Biochemist: A glutamate juts from a helix of our target, the FlgN protein of Desulfobotulus, toward a nanobody binder.

The target sequence is: MTLTKELQGLYNEKIACFENLLSVLDKEADILKSGDVAPLWPLAEEKQKAAGAIMEVRERIKQVMVRAGRPLDVEAIHFQPQMLKDRLSHGEQADLEPFFLKTEDLGQQVRSAADANITYVSLCLDVVGEMMSVFMRPQKQAGYDRSRHMAGTGNGYVNRRV

The starting nanobody is: QVQLVESGGGLVQAGGSLRLSCAASRRISDLNAMAWFRQAPGKEREFVAKILPRRGSTTYGDSVKGRFTISRDKGKNTVYLQMDSLKPEDTAVYYCAAQEGFSGVFSEGDYDYWGQGTQVTVSS

Structure prediction before any mutation:
Amino acid sequence: MTLTKELQGLYNEKIACFENLLSVLDKEADILKSGDVAPLWPLAEEKQKAAGAIMEVRERIKQVMVRAGRPLDVEAIHFQPQMLKDRLSHGEQADLEPFFLKTEDLGQQVRSAADANITYVSLCLDVVGEMMSVFMRPQKQAGYDRSRHMAGTGNGYVNRRV
Amino acid sequence: QVQLVESGGGLVQAGGSLRLSCAASRRISDLNAMAWFRQAPGKEREFVAKILPRRGSTTYGDSVKGRFTISRDKGKNTVYLQMDSLKPEDTAVYYCAAQEGFSGVFSEGDYDYWGQGTQVTVSS
Repeated sequence: MTLTKELQGLYNEKIACFENLLSVLDKEADILKSGDVAPLWPLAEEKQKAAGAIMEVRERIKQVMVRAGRPLDVEAIHFQPQMLKDRLSHGEQADLEPFFLKTEDLGQQVRSAADANITYVSLCLDVVGEMMSVFMRPQKQAGYDRSRHMAGTGNGYVNRRV
Repeated sequence: QVQLVESGGGLVQAGGSLRLSCAASRRISDLNAMAWFRQAPGKEREFVAKILPRRGSTTYGDSVKGRFTISRDKGKNTVYLQMDSLKPEDTAVYYCAAQEGFSGVFSEGDYDYWGQGTQVTVSS
């Protein structure tokens, strides 16, 4: 099997892994919008597995390049497409170009989907924090003795500040 | 649990077409992926095609790329394999498979549920 054929196979796996990660991110977005966060824990495991599969494919690309006598001097987490391209002939690059373009497109989609989910969570946390600051605002108080029929439970909860 | 039932197999001349169907007993949008595998006599199961029901994204094995098309109909909870330009080497039992959560892409061990299979025979 030629180097180009082996790399095409590995890029097909990488593309499939990226597409799967996008599907998991779409599912995450739906769960976030539902307001029921209990399903997020198992989904985090799915995200980690999908990301790990991409890293595993990168490692196999490195191994193929070692066998071809053209090693990549990079750890899998720092892998960039240009590092591989720099080790290929122009003909080999041309044969792999559709795979490089597809992978780059999917990578941009993954970043966009992940950023959207992070932004949504951040907005939700800002709302919760604003509500907590209203309810937890320190009473103007330089003092305390109060009262306690509700006080015995901490009473009161309503309390203190700054 | 999901039950998968394949249909549409049969005998066809080389150069012909067939369409396979796989009906799922549950919403396919709740599954991570659905796929077709095939097994010729005396060979290991070979990955044919995969679809992600939520996005519609597809992946094909090298031997069928450009000739086969996987698709789905979420309303019918069904996945299809349109097989065009059939060759005698496409003769195999075709299996539908489904994956509940991500565990891999191309290996039969990556899939949790399997149909009984449907025979496709391509004559010269």

How do they meet?

Structural biologist: Every structure and outcome here is a computed prediction, not a lab measurement. With each chain numbered sequentially, that glutamate is target Glu19, and the binder's Leu52 and Ser57 rest against it. The binder's Arg54 and Arg55 pair with target Asp30 and Asp26, respectively.

Biochemist: What is the expected outcome of the binder replacement Leu52 to Val, in CDR2?

Structural biologist: Probably diminished binding. Leucine lies against target Glu19, whereas valine leaves the binder without a reliable placement. The shorter, branched side chain may fit poorly in this setting. The starting design remains the template, our best so far.

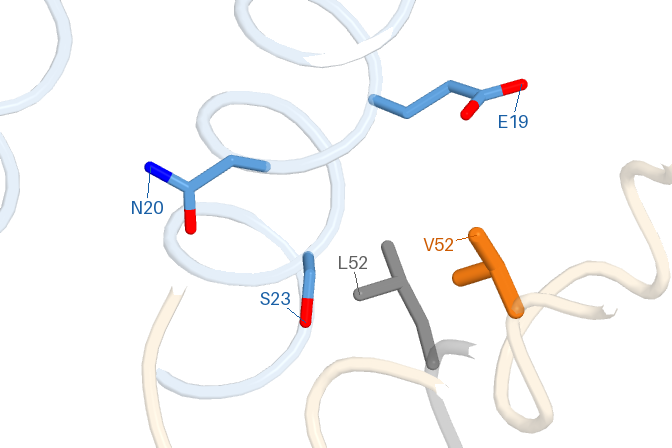
Binder Leu52 to Val beside target Glu19, Asn20 and Ser23, with the old side chain gray, the new one orange and target residues blue. Dashes in these pictures mark polar contacts in a single prediction; some don't hold up in repeat predictions, and the text doesn't count them.

Biochemist: Should I expect Phe102 to Ser, in CDR3, to boost binding?

Structural biologist: No, expect a decline. The ring covers target Asn20, Lys49, Ala50 and Ala53, and with serine no convincing complex emerges. A small polar group presumably cannot replace that broad surface.

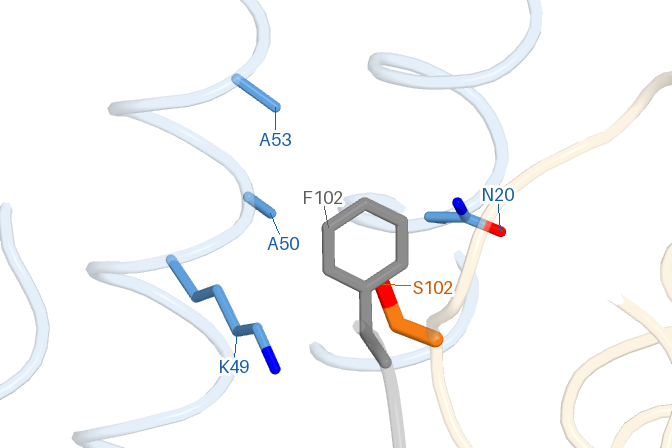
Binder Phe102 to Ser with target Asn20, Lys49, Ala50 and Ala53.

Biochemist: With Val105 to Ile, also in CDR3, does the binder hold on any differently?

Structural biologist: Yes, it is predicted to hold on better. Both residues touch target Ala16, so the contacts show no clear cause, though the extra carbon may improve the fit. Ile105 joins the template.

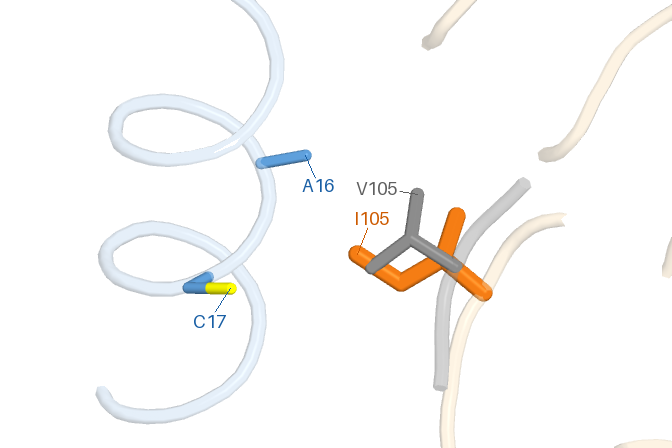
Binder Val105 to Ile near target Ala16 and Cys17.

Biochemist: How does Ser103 to Ala compare with that template?

Structural biologist: It probably underperforms. This CDR3 serine has no lasting target contact, while alanine grazes target Ala16 and the binder docks differently. The hydroxyl might help shape the loop.

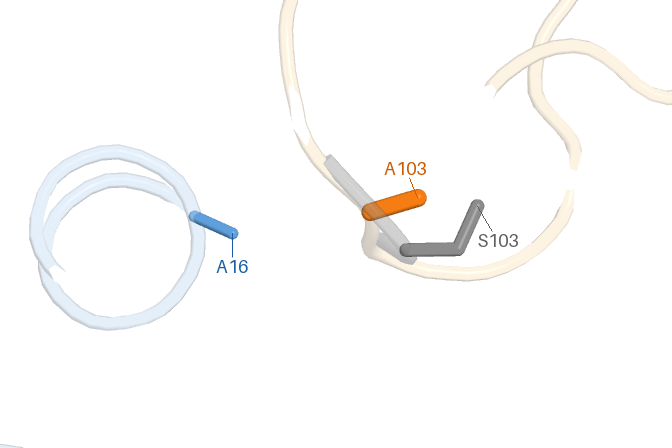
Binder Ser103 to Ala near target Ala16, with the old binder laid onto the new pose.

Biochemist: Would Asn32 to Phe with Phe102 to Tyr keep, gain or lose binding?

Structural biologist: It is likely to lose binding. In CDR1, position 32 trades a hydrogen bond to target Asn20 for packing across Glu19, Asn20 and Ser23. Binder Tyr102 lies on target Ala16 and Asn20, without the old ring's other contacts.

As the binder shifts, its Lys50 forms a salt bridge to target Glu19, its Ser57 switches from packing to hydrogen bonding there, and its Phe106 moves from target Glu13 to Asn12. New contacts alone do not guarantee improvement, and the template stays.

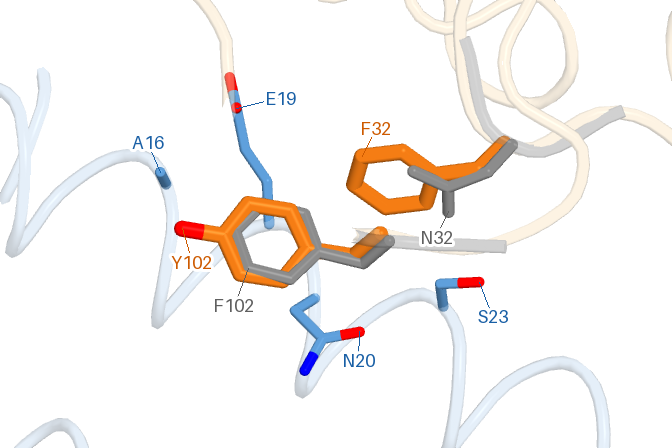
Binder Asn32 to Phe and Phe102 to Tyr near target Ala16, Glu19, Asn20 and Ser23, with the old binder laid onto the new pose.

Biochemist: What outcome is expected from Asn32 to Phe with Leu52 to Thr?

Structural biologist: Probably greatly improved binding, and both enter the template. Phe32 again spans target Glu19, Asn20 and Ser23. Thr52 touches only Glu19, where the template's leucine touches Asn20 too.

The binder shifts, its Lys50 and Ser57 make polar bonds to target Glu19, and its Arg54 gains a salt bridge to target Asp26. Binder Phe102 leaves target Lys49, Ala50 and Ala53. Threonine may help the loop settle around the glutamate, but this round cannot separate the two replacements.

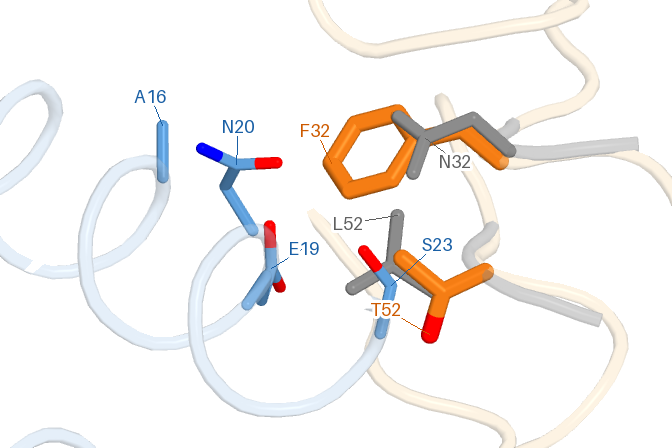
Binder Asn32 to Phe and Leu52 to Thr near target Ala16, Glu19, Asn20 and Ser23, with the old binder laid onto the new pose.

Biochemist: Should I expect a boost from Phe32 to Tyr?

Structural biologist: No, expect a steep decline. Tyrosine keeps the ring's packing and adds a hydrogen bond to the backbone of target Ala16, so the contacts do not explain the loss. Perhaps burying the hydroxyl costs more than that bond repays.

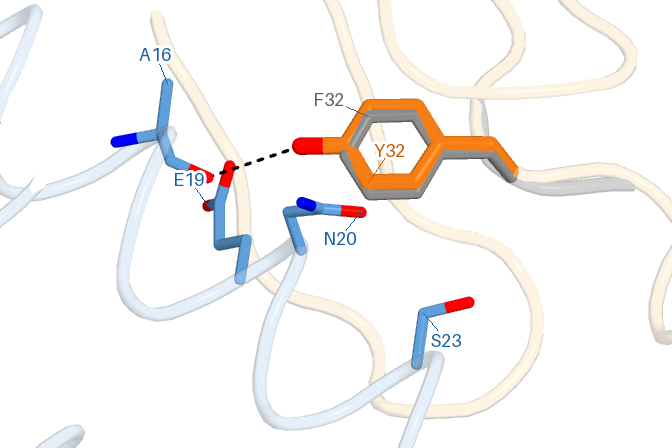
Binder Phe32 to Tyr with target Ala16, Glu19, Asn20 and Ser23.

Biochemist: If we combine Phe32 to Trp, Lys50 to His, Phe102 to Leu and Ile105 to Ala, does the hold change?

Structural biologist: Yes, the predicted hold is far weaker, with no dependable docking. The replacements enlarge the ring on target Glu19, remove the lysine paired with it, and shrink two side chains near target Ala16. Any of these could contribute.

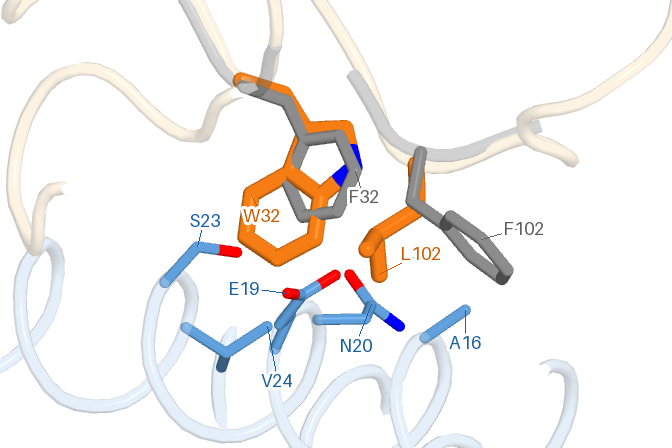
Binder Phe32 to Trp and Phe102 to Leu, laid onto the earlier pose, near target Ala16, Glu19, Asn20 and Ser23.

Biochemist: Evaluate Gly101 to Asn, Phe102 to Tyr, Ile105 to Val and Phe106 to Trp together against the template.

Structural biologist: This CDR3 variant probably outperforms it, and all four carry forward. Asn101 hydrogen bonds to target Lys27, where glycine has no stable contact. The others keep their target partners: Tyr102 rests on Ala16 and Asn20, Val105 brushes Ala16, and Trp106 lies against Asn12. The added bond is a plausible contributor, but the credit belongs to the set.

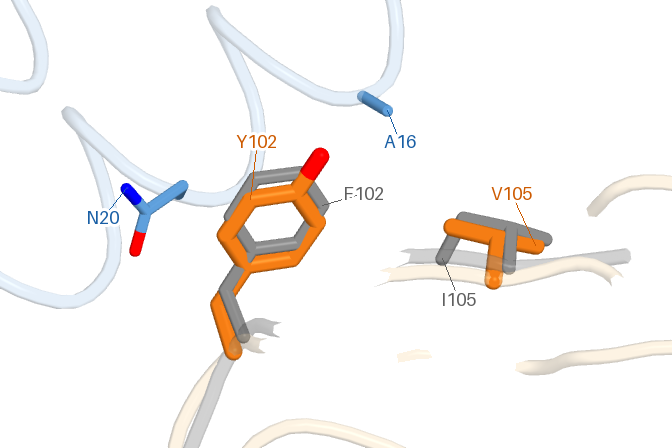
Binder Phe102 to Tyr and Ile105 to Val beside target Ala16 and Asn20.

Biochemist: Is binding kept, gained or lost with Phe32 to Gln, Arg55 to Gln, Ser57 to Tyr and Tyr102 to Phe?

Structural biologist: A large loss is likely, and the binder finds no credible position. In the template, Arg55 touches target Leu22, pairs with Asp26 and hydrogen bonds to Gln109. Binder Ser57 hydrogen bonds to target Glu19 and Lys102. Disturbing that network while removing the ring at 32 may be too much, though no single replacement can be blamed.

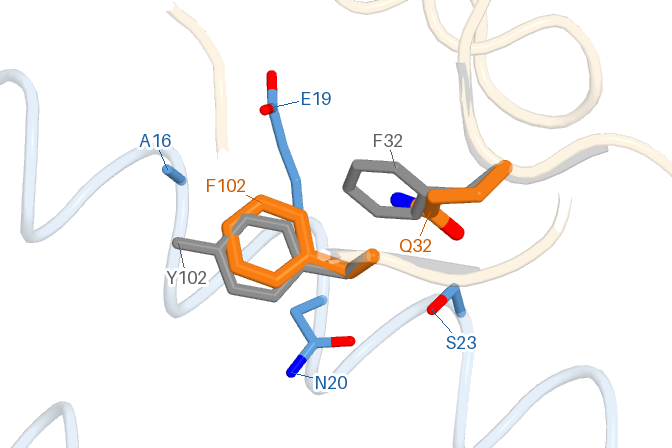
Binder Phe32 to Gln and Tyr102 to Phe, laid onto the earlier pose, near target Ala16, Glu19, Asn20 and Ser23.

Biochemist: What is the expected outcome of Phe32 to His?

Structural biologist: Probably unchanged binding. Histidine still lies against target Glu19, and a hydrogen bond to Ser23 may offset the lost packing on Asn20 and Ser23. The template keeps Phe32.

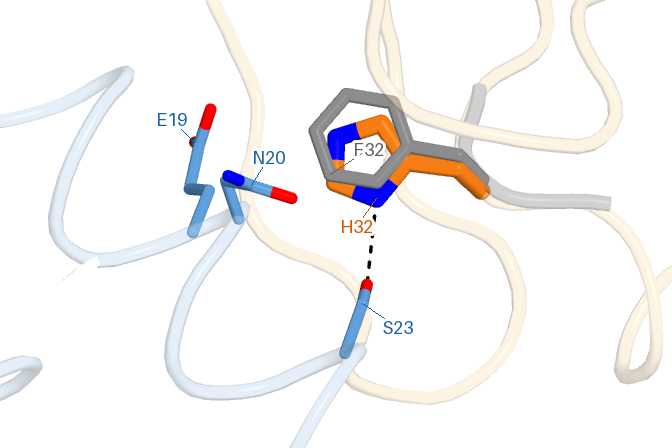
Binder Phe32 to His with target Glu19, Asn20 and Ser23.

Biochemist: Should Thr52 to Leu boost binding?

Structural biologist: No, expect a sharp drop. Either residue touches target Glu19, but with leucine, binder Ser57 loses its packing there. Since valine also fares poorly, albeit in the starting design, threonine's advantage may involve its polarity as well as its size.

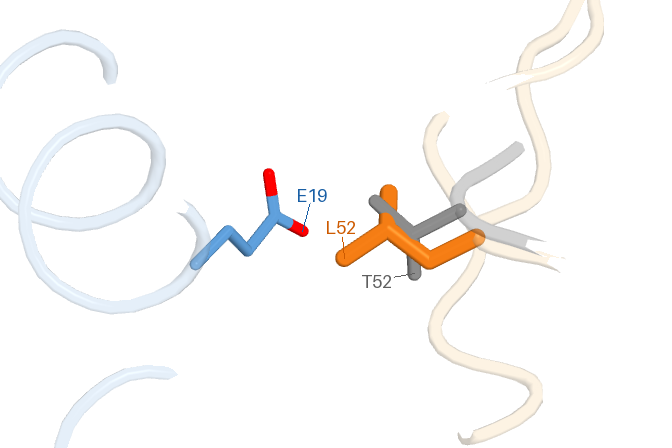
Binder Thr52 to Leu beside target Glu19.

Biochemist: Does the binder hold on differently with Phe32 to His plus Trp106 to Tyr?

Structural biologist: Not really; the prediction is about the same. His32 again hydrogen bonds to target Ser23, while Tyr106 only skims target Asn12. Tryptophan's fuller contact seems dispensable here, but the template stands.

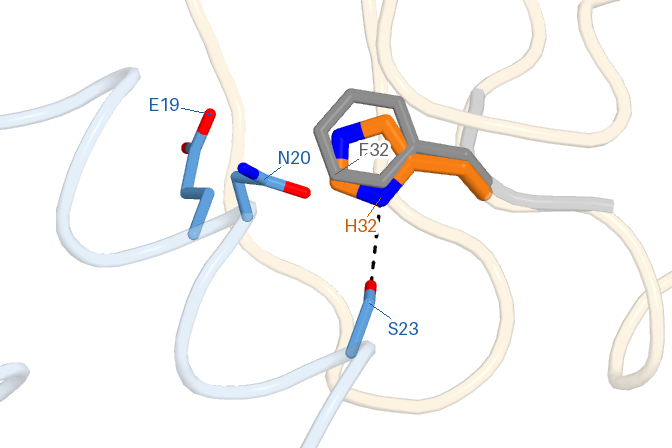
Binder Phe32 to His near target Glu19, Asn20 and Ser23.

Biochemist: How does Phe32 to Glu measure up to the template?

Structural biologist: It probably falls far short, and no trustworthy complex appears. The ring's packing is gone, and a negative charge beside target Glu19 would plausibly be repelled.

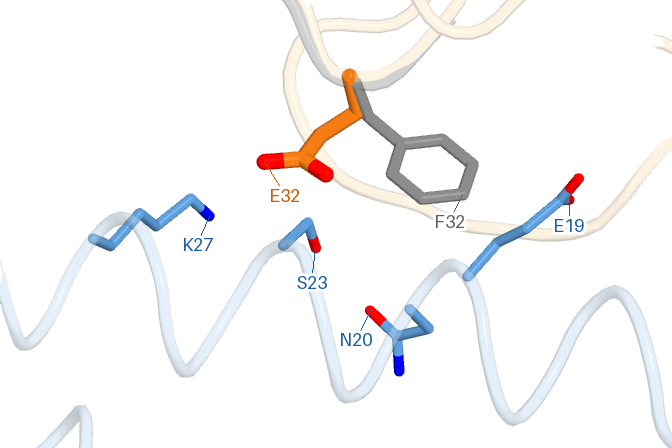
Binder Phe32 to Glu, laid onto the earlier pose, with target Glu19, Asn20, Ser23 and Lys27.

Biochemist: Would Arg54 to Phe, in CDR2, keep, gain or lose binding?

Structural biologist: It is likely to lose a great deal. Arginine forms salt bridges with target Asp26 and Asp30, whereas phenylalanine makes no persistent contact and the binder shifts. This acidic patch apparently calls for positive charge, which a neutral ring cannot supply.

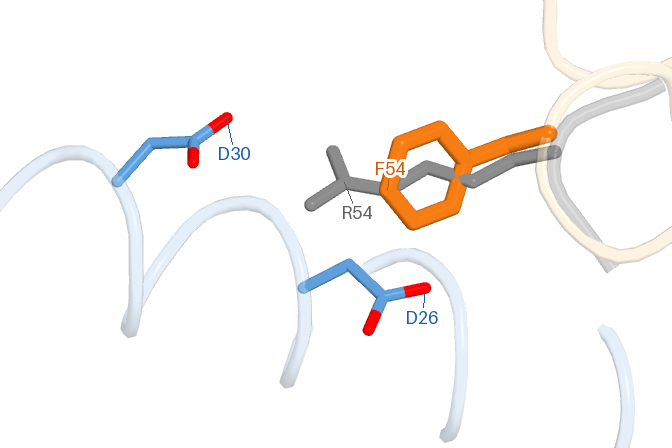
Binder Arg54 to Phe with target Asp26 and Asp30.

Biochemist: What outcome is expected for Tyr102 to Phe?

Structural biologist: Probably unchanged binding. Both rings cover target Ala16 and Asn20, suggesting that the hydroxyl adds little. Tyr102 stays.

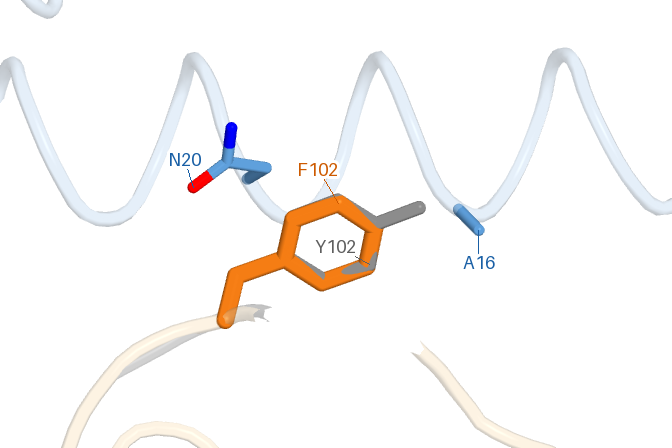
Binder Tyr102 to Phe beside target Ala16 and Asn20.

Biochemist: Which design comes out best overall?

Structural biologist: The template from round nine, predicted to bind far better than the start, with a confidently modelled interface. It carries Asn32 to Phe, Leu52 to Thr, Gly101 to Asn, Phe102 to Tyr and Phe106 to Trp, with position 105 back at valine.

Its sequence is: QVQLVESGGGLVQAGGSLRLSCAASRRISDLFAMAWFRQAPGKEREFVAKITPRRGSTTYGDSVKGRFTISRDKGKNTVYLQMDSLKPEDTAVYYCAAQENYSGVWSEGDYDYWGQGTQVTVSS

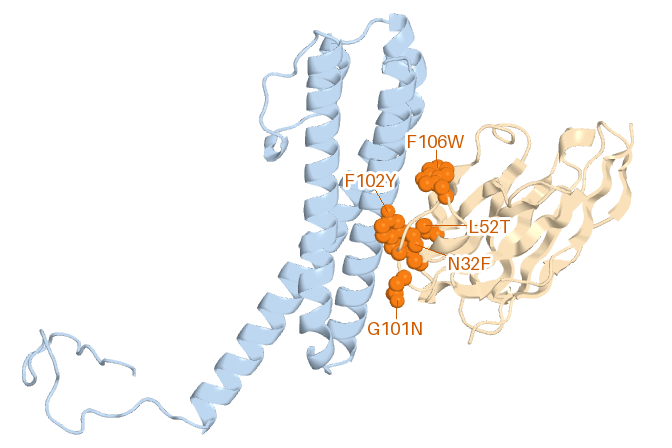
The whole final complex, with the target pale blue, the binder pale orange and side chains that differ from the start as orange spheres.

Biochemist: So what does this target want from a binder?

Structural biologist: The predictions favor surrounding target Glu19 with a compact ring at binder position 32, either Phe or His, along with a small polar Thr52 and bonds from Lys50 and Ser57. They also favor positive charge facing target Asp26 and Asp30, supplied by binder Arg54 with Arg55 alongside.

In CDR3, they favor Phe or Tyr at 102, over target Ala16 and Asn20. Binder Asn101 reaching target Lys27 and an aromatic residue at 106 near target Asn12 belong to the preferred combination, though neither is tested alone.

The replacements to avoid, by these predictions, are Tyr or Glu at 32, Leu or Val at 52, Phe at 54, Ser at 102 and Ala at 103.